Target, a stress-response A/B barrel domain-containing protein from Piloderma croceum: MSQPVNHIVWFKYKDGVDEPTRQSIFDAFLKLKEACILKEAFEGLPVTNLPYIWDIRAGHQSSKEPIAADIDDVFIVIFPTEQHRDYYVQVDDAHANFVKEYMVGKVDALVADFENADAPPSQESRKCGG

Starting minibinder: QQNATFIKLYRTDKFINFPYKLPDGTISLFYDKKDKDYFYLMFDNNGRMPEDPALAEALIPVAKKIDADDHHHHQ

A model of the two together, with the target as the first chain:
């Protein structure tokens, strides 16, 4: 059974990318939640013409620890299933346009995708002795 | 040295995407049908987007043929 996918993106802006441009990139990323829609046939997903991203959470790097990563902004994109994550990467025109207009030449990025490893809180917590 | 396996052709009104599976990830070449240019979508282990033109040189002619066929160039 497919689980939600957490798609984490770390941005490091290239030299010369000023603060107004960084803000426009940040805002454009957040707009993908509404702009990314299921309008293409893909791997069993319905063609609804509706948004499919569950949430985008974002913020500026604010860790004060000495080992904090040298990155500027962090985005967490939450998809309902791996098929939706694959749609986003492979055929979503809003995402592809964002990459071309806002990322190419302006941003270096690291990405990590994962499914939650936790189980629902329950009587099983007592069983594991946890 | 790396074997790349073609996954599947995807296309939309705006882009043609050629995704390949590599031993350590996936790389896509996106061809922009309007601007007649391309970009890669891949994050290597260092967070860098590839700039190697070899894949583009192989795939741009294919992309142009697909784009031409979508416009129904028959008379």
């Amino acid at each position: 059974m497919s689980q939600p996918v957490n798609h984490i993106v770390w941005f490091k802006y290239k030299d010369g990318v000023d603060e107004p441009t960084r803000q426009s990139i940040f805002d454009a990323f957040l707009k993908l939640k509404e702009a990314c829609i299921l309008k293409e046939a893909f791997e069993g997903l319905p063609v609804t013409n509706l948004p499919y991203i569950w949430d985008i959470r974002a913020g500026h790097q604010s860790s004060k620890e000495p080992i904090a990563a040298d990155i500027d902004d962090v985005f967490i994109v939450i998809f309902p299933t791996e098929q939706h994550r694959d749609y986003y990467v492979q055929v979503d025109d809003a995402h592809a346009n964002f990459v071309k207009e806002y990322m190419v030449g302006k941003v270096d990025a690291l990405v990590a995708d994962f499914e939650n490893a936790d189980a629902p809180p329950s009587q099983e917590s007592r069983k594991c002795g946890g | 040295q790396q074997n790349a396996t073609f996954i599947k052709l995807y296309r939309t009104d705006k882009f043609i995407n050629f995704p390949y599976k590599l031993p350590d990830g996936t790389i896509s070449l996106f061809y922009d049908k309007k601007d007649k240019d391309y970009f890669y979508l891949m994050f290597d282990n260092n967070g860098r987007m590839p700039e190697d033109p070899a894949l583009a040189e192989a795939l741009i002619p294919v992309a142009k043929k697909i784009d031409a066929d979508d416009h129904h160039h028959h008379q």

Every structure and every effect on binding described here is computed rather than measured.

## Round 1

Problem: What does the loop replacement G47D do to the starting design, our first template?

Solution: It is predicted to destabilize the complex greatly. Binder G47 grazes target A109 and L110, whereas the variant has no reliable pose. This spot may need glycine's flexibility or lack room for a side chain.

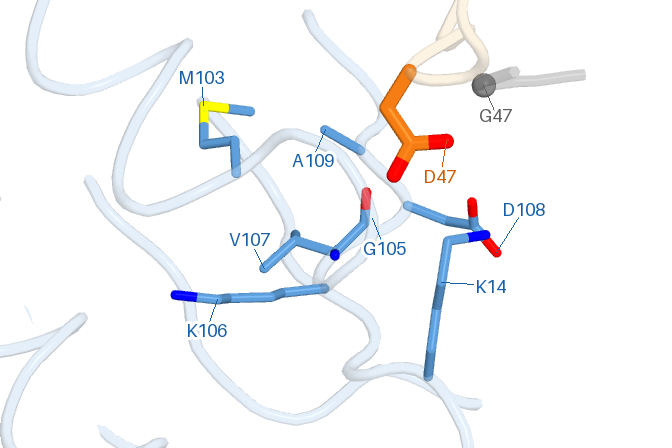
G47D overlaid on the template's pose near target V107, D108 and A109, with the old side chain gray, the new orange and target residues blue. Here and below, any dashes link polar atoms that lie close in one sampled model; the text counts only contacts that most of the models share.

## Round 2

Problem: How does D32S, in the binder's third strand, fare?

Solution: Predicted binding is sharply reduced. Binder D32 packs against target K100 and forms a salt bridge with it. The variant cannot be placed confidently, plausibly because neutral serine cannot supply that charge pairing.

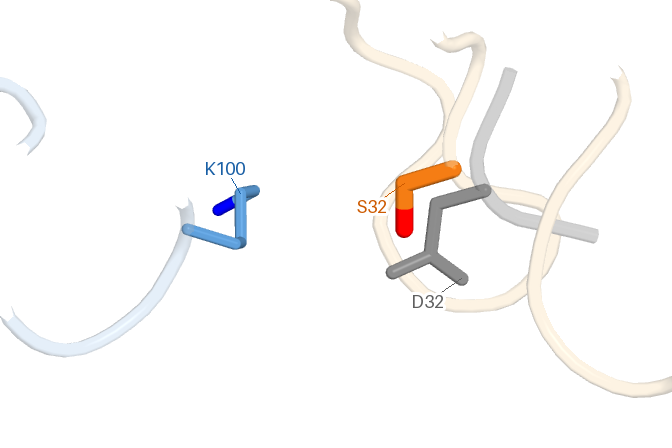
D32S beside target K100.

## Round 3

Problem: What follows from F30Y+G47S?

Solution: The pair comes out far behind in the prediction, with an uncertain pose. In the template, binder F30 rests on target A96 from the third strand. An added hydroxyl may suit that nonpolar contact poorly, but the loss of G47 could equally be responsible.

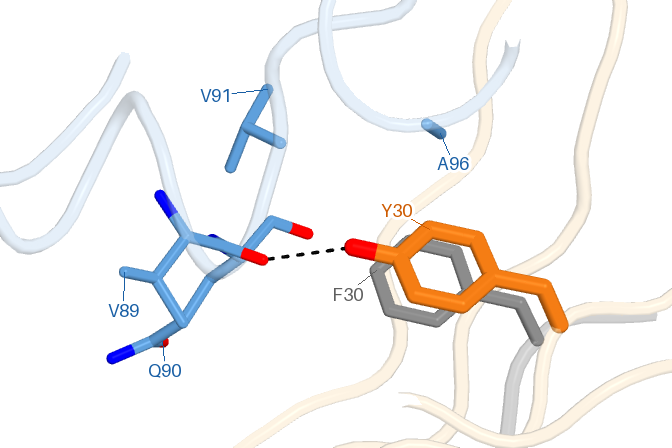
F30Y with target V89, Q90, V91 and A96.

## Round 4

Problem: What is the effect of F30V+F39Q, in strands three and four?

Solution: It is computed to be highly unfavorable, and no dependable pose emerges. Binder F39 covers target A96, V99, K100 and V104, while F30 also meets A96. Removing both rings probably strips away hydrophobic packing, though their shares cannot be separated.

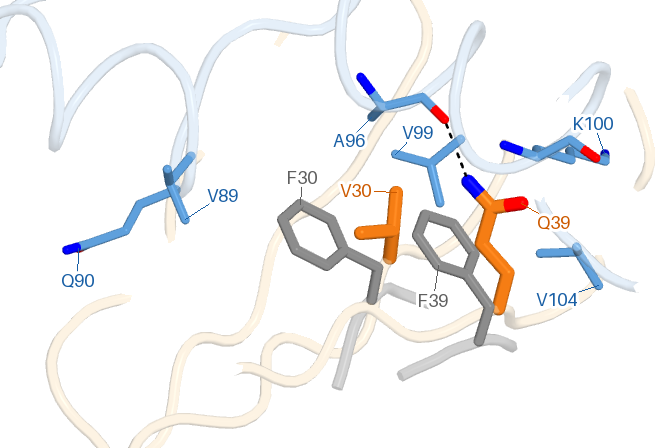
F30V+F39Q with target residues including A96, V99, K100 and V104.

## Round 5

Problem: How does Y10L, in the first strand, compare with the template?

Solution: Predicted binding is reduced. Binder Y10 lies against target F42, Q90 and V91. The variant's placement is uncertain, but leucine presumably cannot reproduce the broad, flat surface of an aromatic ring.

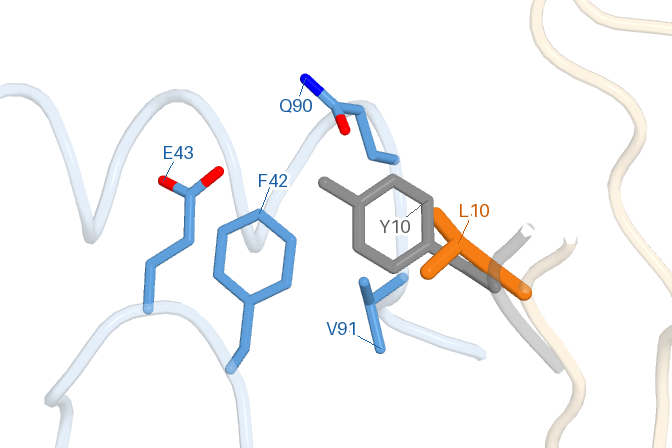
Y10L with target F42, E43, Q90 and V91.

## Round 6

Problem: What happens with D13N+N17T+M49K?

Solution: The combination comes out behind in the prediction and lacks a trustworthy pose. Binder N17, in the second strand, hydrogen-bonds to both backbone and side chain of target Q90. In the binder's loops, D13 only brushes target E40 and D93, and M49 has no steady partner. Losing N17's bonds is a plausible cause, though it is not isolated.

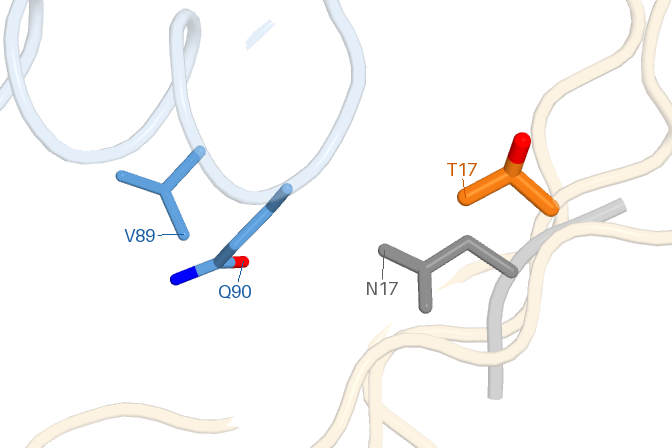
N17T with target V89 and Q90.

## Round 7

Problem: Where does D32T+G47M leave the design?

Solution: It is predicted to destabilize the complex severely, leaving the pose unresolved. Threonine removes the charge facing target K100, and methionine puts bulk beside target A109 and L110. Either could suffice, given rounds 1 and 2.

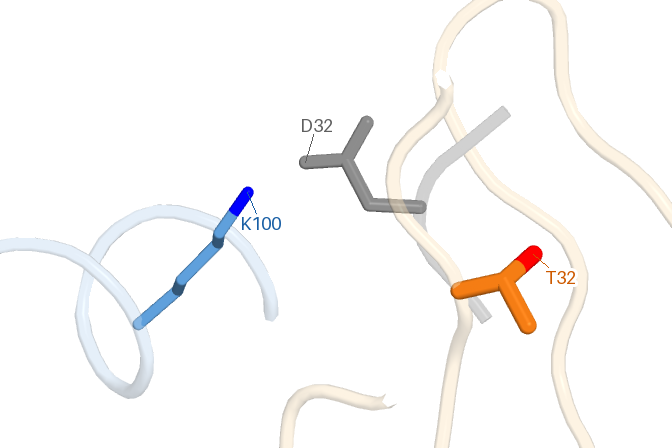
D32T overlaid on the template's pose beside target K100.

## Round 8

Problem: What does D13E+F15T do, changing a loop and the second strand?

Solution: Predicted binding is greatly improved, and this becomes the template. Where D13 made only glancing contact, binder E13 forms a salt bridge with target K39 and a backbone hydrogen bond to target E40, despite sitting near the like-charged target D93. Glutamate's extra methylene probably supplies the reach. Binder T15 exchanges phenylalanine's packing on target A96 and N97 for a hydrogen bond to D93.

Elsewhere, binder K14 gains a backbone hydrogen bond to D93, binder G47 pairs backbone to backbone with target V111, and binder R48 packs on target L110. Binder T12 stops packing on D93. This round alone cannot divide the credit between the replacements.

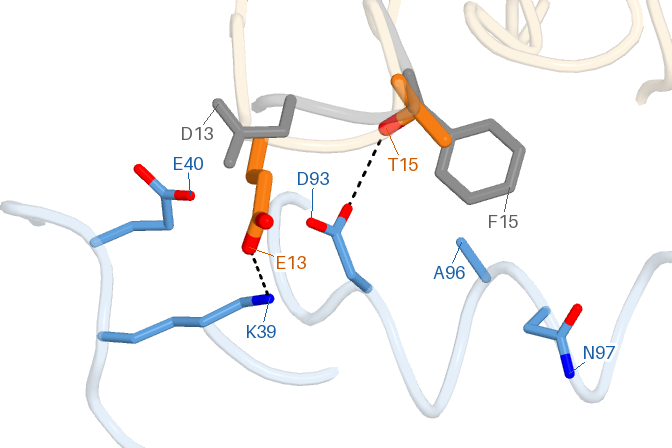
D13E+F15T with target K39, E40, D93, A96 and N97.

## Round 9

Problem: How does the loop replacement E51D fare?

Solution: It is computed to be strongly unfavorable. Binder E51 forms a salt bridge with target K14, near the acidic target D108, while D51 holds no steady contact. The pose shifts, and binder R48 leaves target L110. Aspartate appears too short to maintain the bridge.

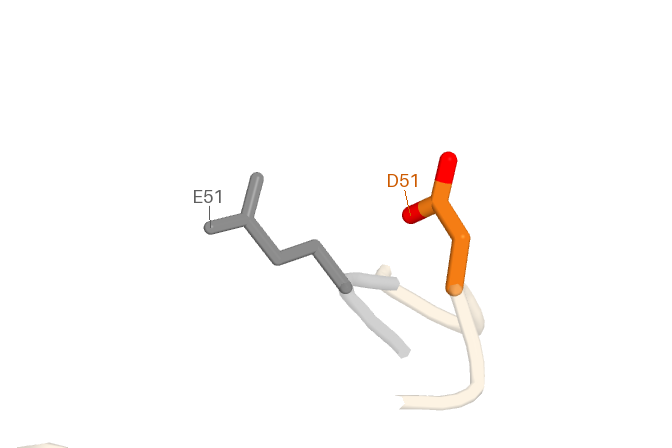
E51D with the old binder overlaid on the new pose, where no target residue is close enough to draw.

## Round 10

Problem: What is the effect of D32Q?

Solution: The variant falls far behind in the prediction, without a credible pose. Glutamine can hydrogen-bond but cannot form a salt bridge with target K100. Together with serine and threonine, it suggests that polarity alone is insufficient here.

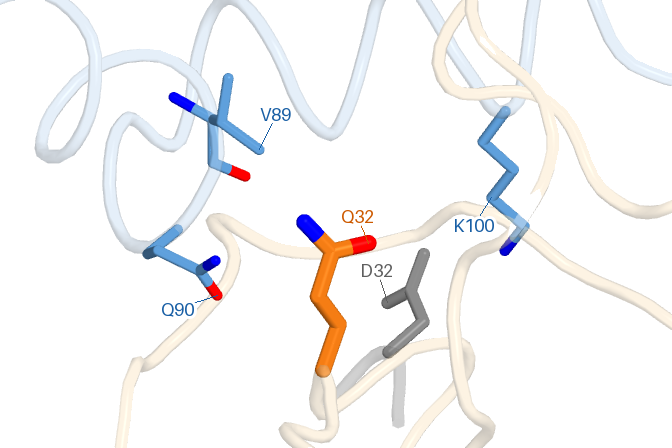
D32Q overlaid on the template's pose near target V89, Q90 and K100.

## Round 11

Problem: What follows from D32Q+D37W?

Solution: Predicted binding drops steeply, and the pose is again doubtful. Binder D37, in the fourth strand, also forms a salt bridge with target K100, so two of that lysine's acidic partners disappear. Since D32Q alone is heavily penalized, tryptophan's own effect is unknown.

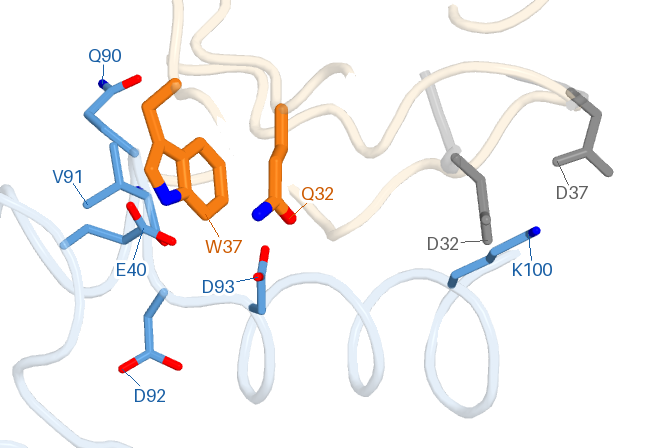
D32Q+D37W overlaid on the template's pose, with target residues including Q90, D93 and K100.

## Round 12

Problem: How does F30I+D37T compare?

Solution: It is computed to be very unfavorable. Binder I30 loses the ring's contact with target A96, and T37 merely skims target K100 in place of a salt bridge. Binder T12 regains packing on target D93 and binder E13 escapes that residue's like charge, apparently too little compensation. Either replacement could account for the decline.

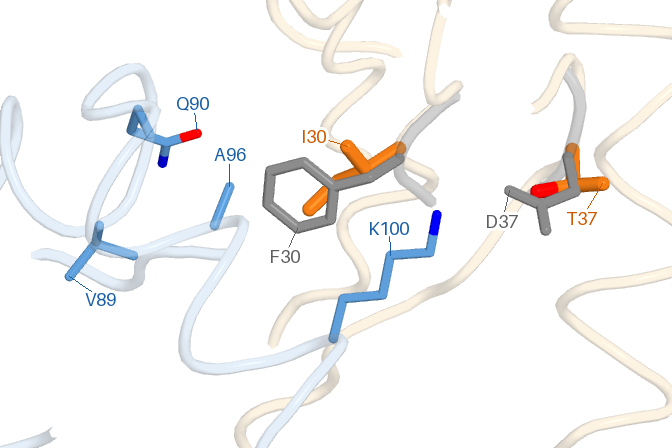
F30I+D37T with target V89, Q90, A96 and K100.

## Round 13

Problem: What happens with N17A+S28D, in strands two and three?

Solution: The pair is predicted to destabilize the complex substantially. Binder A17 loses both hydrogen bonds to target Q90. Binder S28 only brushes Q90, and D28 does little more, grazing it and target V89. Packing on Q90 passes from binder Y10 to F30. The lost bonds seem the likeliest cause, although the new charge may contribute.

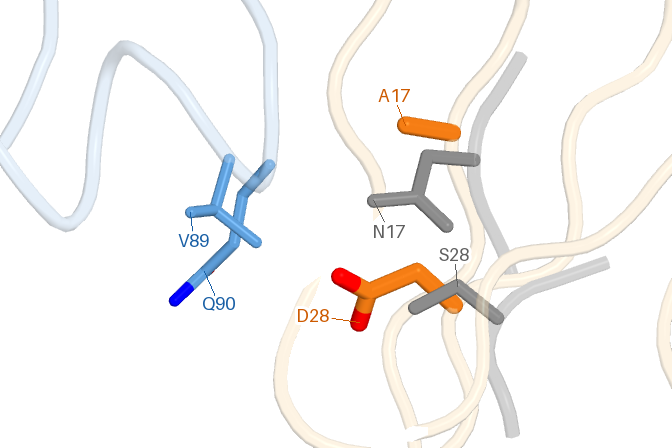
N17A+S28D with target V89 and Q90.

## Round 14

Problem: What does N17D do?

Solution: Predicted binding is greatly reduced, with no reliable pose. Aspartate keeps asparagine's shape but adds charge and lacks its hydrogen-bond donor. Like threonine and alanine, it probably cannot reproduce the amide's two bonds to target Q90.

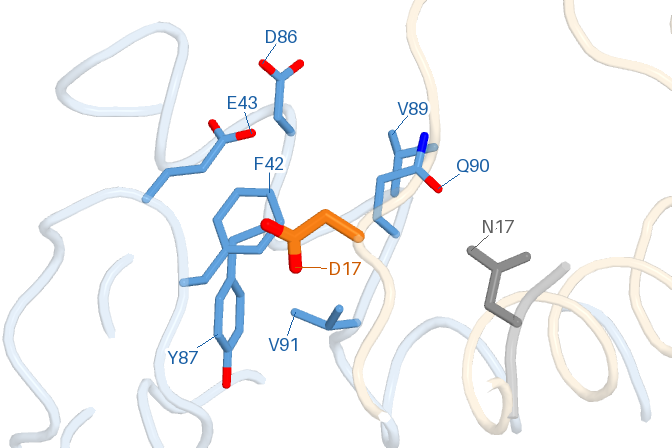
N17D overlaid on the template's pose near target residues including D86, V89 and Q90.

## Round 15

Problem: How does the reversion E13D fare?

Solution: It comes out far behind in the prediction and cannot be positioned with confidence. Binder E13 reaches target K39 and E40, which the shorter acid presumably cannot do as well. Because T15 stays, this shows that the predicted gain in round 8 depends on glutamate.

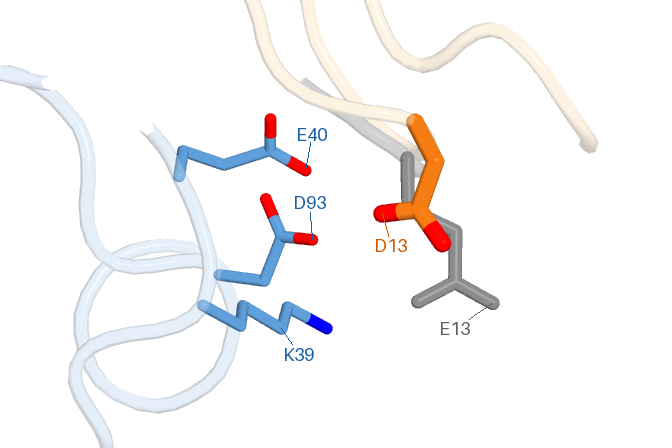
E13D with target K39, E40 and D93.

## Round 16

Problem: What is the effect of Y10L+R48I?

Solution: The combination is computed to be markedly unfavorable, and its pose is uncertain. It removes the ring lying on target F42, Q90 and V91, along with the loop arginine resting on target L110. Y10L was already unfavorable in the earlier template, so R48I cannot be judged separately.

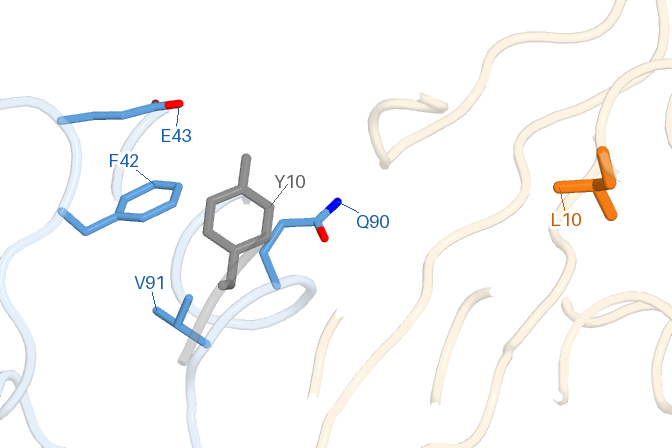
Y10L overlaid on the template's pose near target F42, E43, Q90 and V91.

## Round 17

Problem: What follows from P19V, in the second strand?

Solution: It is predicted to stabilize the complex and is carried into the template. Both the template's P19 and the new V19 make only marginal contact with target Q90, so contacts do not explain the gain. Valine generally suits strands better than proline, which may help the binder's fold.

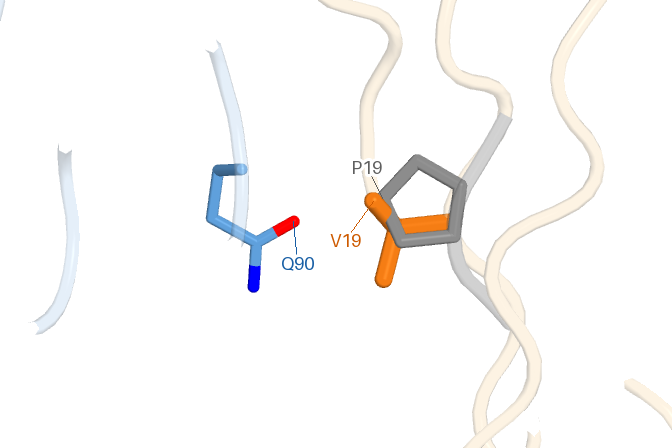
P19V beside target Q90.

## Round 18

Problem: How does E51D fare in the template containing V19?

Solution: Predicted binding is reduced, though less than in round 9. Binder D51 just grazes target K14, where E51 forms a salt bridge. Both rounds suggest that this pairing needs glutamate's length.

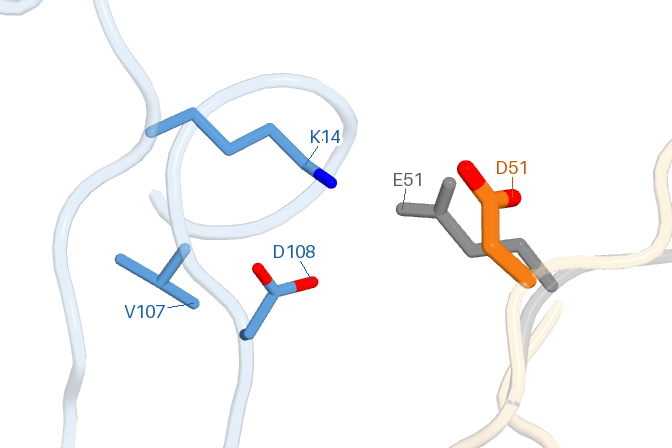
E51D with target K14, V107 and D108.

## Round 19

Problem: What does T15F+P50V+H71N do?

Solution: It comes out ahead in the prediction and becomes the template. Binder T15 by now only brushes target D93 and A96, whereas the restored F15 packs on both and on target N97. Binder F39 gains packing on target V104, while binder M49 loses it on target M103. Neither binder position 50, in a loop, nor 71, in the helix, holds a steady contact before or after. The ring is a plausible source of the gain, but no replacement is isolated.

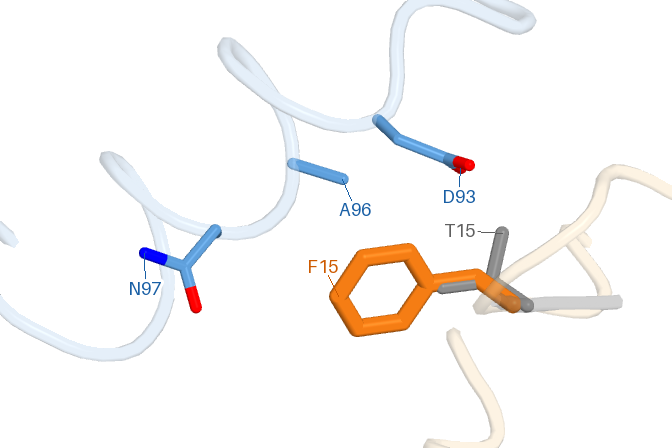
T15F with target D93, A96 and N97.

## What the predictions favor

The best design carries D13E+P19V+P50V+H71N, has a confidently modelled interface and is far ahead of the start in predicted binding.

Final sequence: QQNATFIKLYRTEKFINFVYKLPDGTISLFYDKKDKDYFYLMFDNNGRMVEDPALAEALIPVAKKIDADDNHHHQ

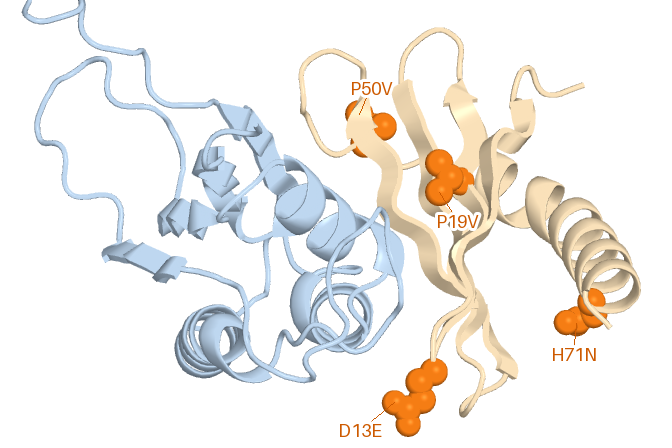
The final complex, with the target pale blue, the binder pale orange and side chains differing from the start as orange spheres.

The predictions favor acids facing the target's lysines. Binder D32, D35 and D37 surround target K100, with the clearest evidence for D32. Target K39 and K14 pair with binder E13 and E51 respectively, where glutamate outperforms aspartate.

They also favor aromatic packing: binder Y10 on target F42, Q90 and V91, and binder F15, F30 and F39 along the target surface from D93 to V104. Evidence for these phenylalanines comes only from combined replacements. Binder L41 and F43, both untested, cover target V99 and V111.

Hydrogen bonds complete the modelled interface. Binder N17 offers an amide to target Q90, while binder G47 and M49 pair through their backbones with target V111 and A109. At binder position 19, valine is preferred to proline.

The predictions argue against neutralizing the acids around target K100, shortening either glutamate, shrinking the aromatic side chains, or replacing binder N17 or G47.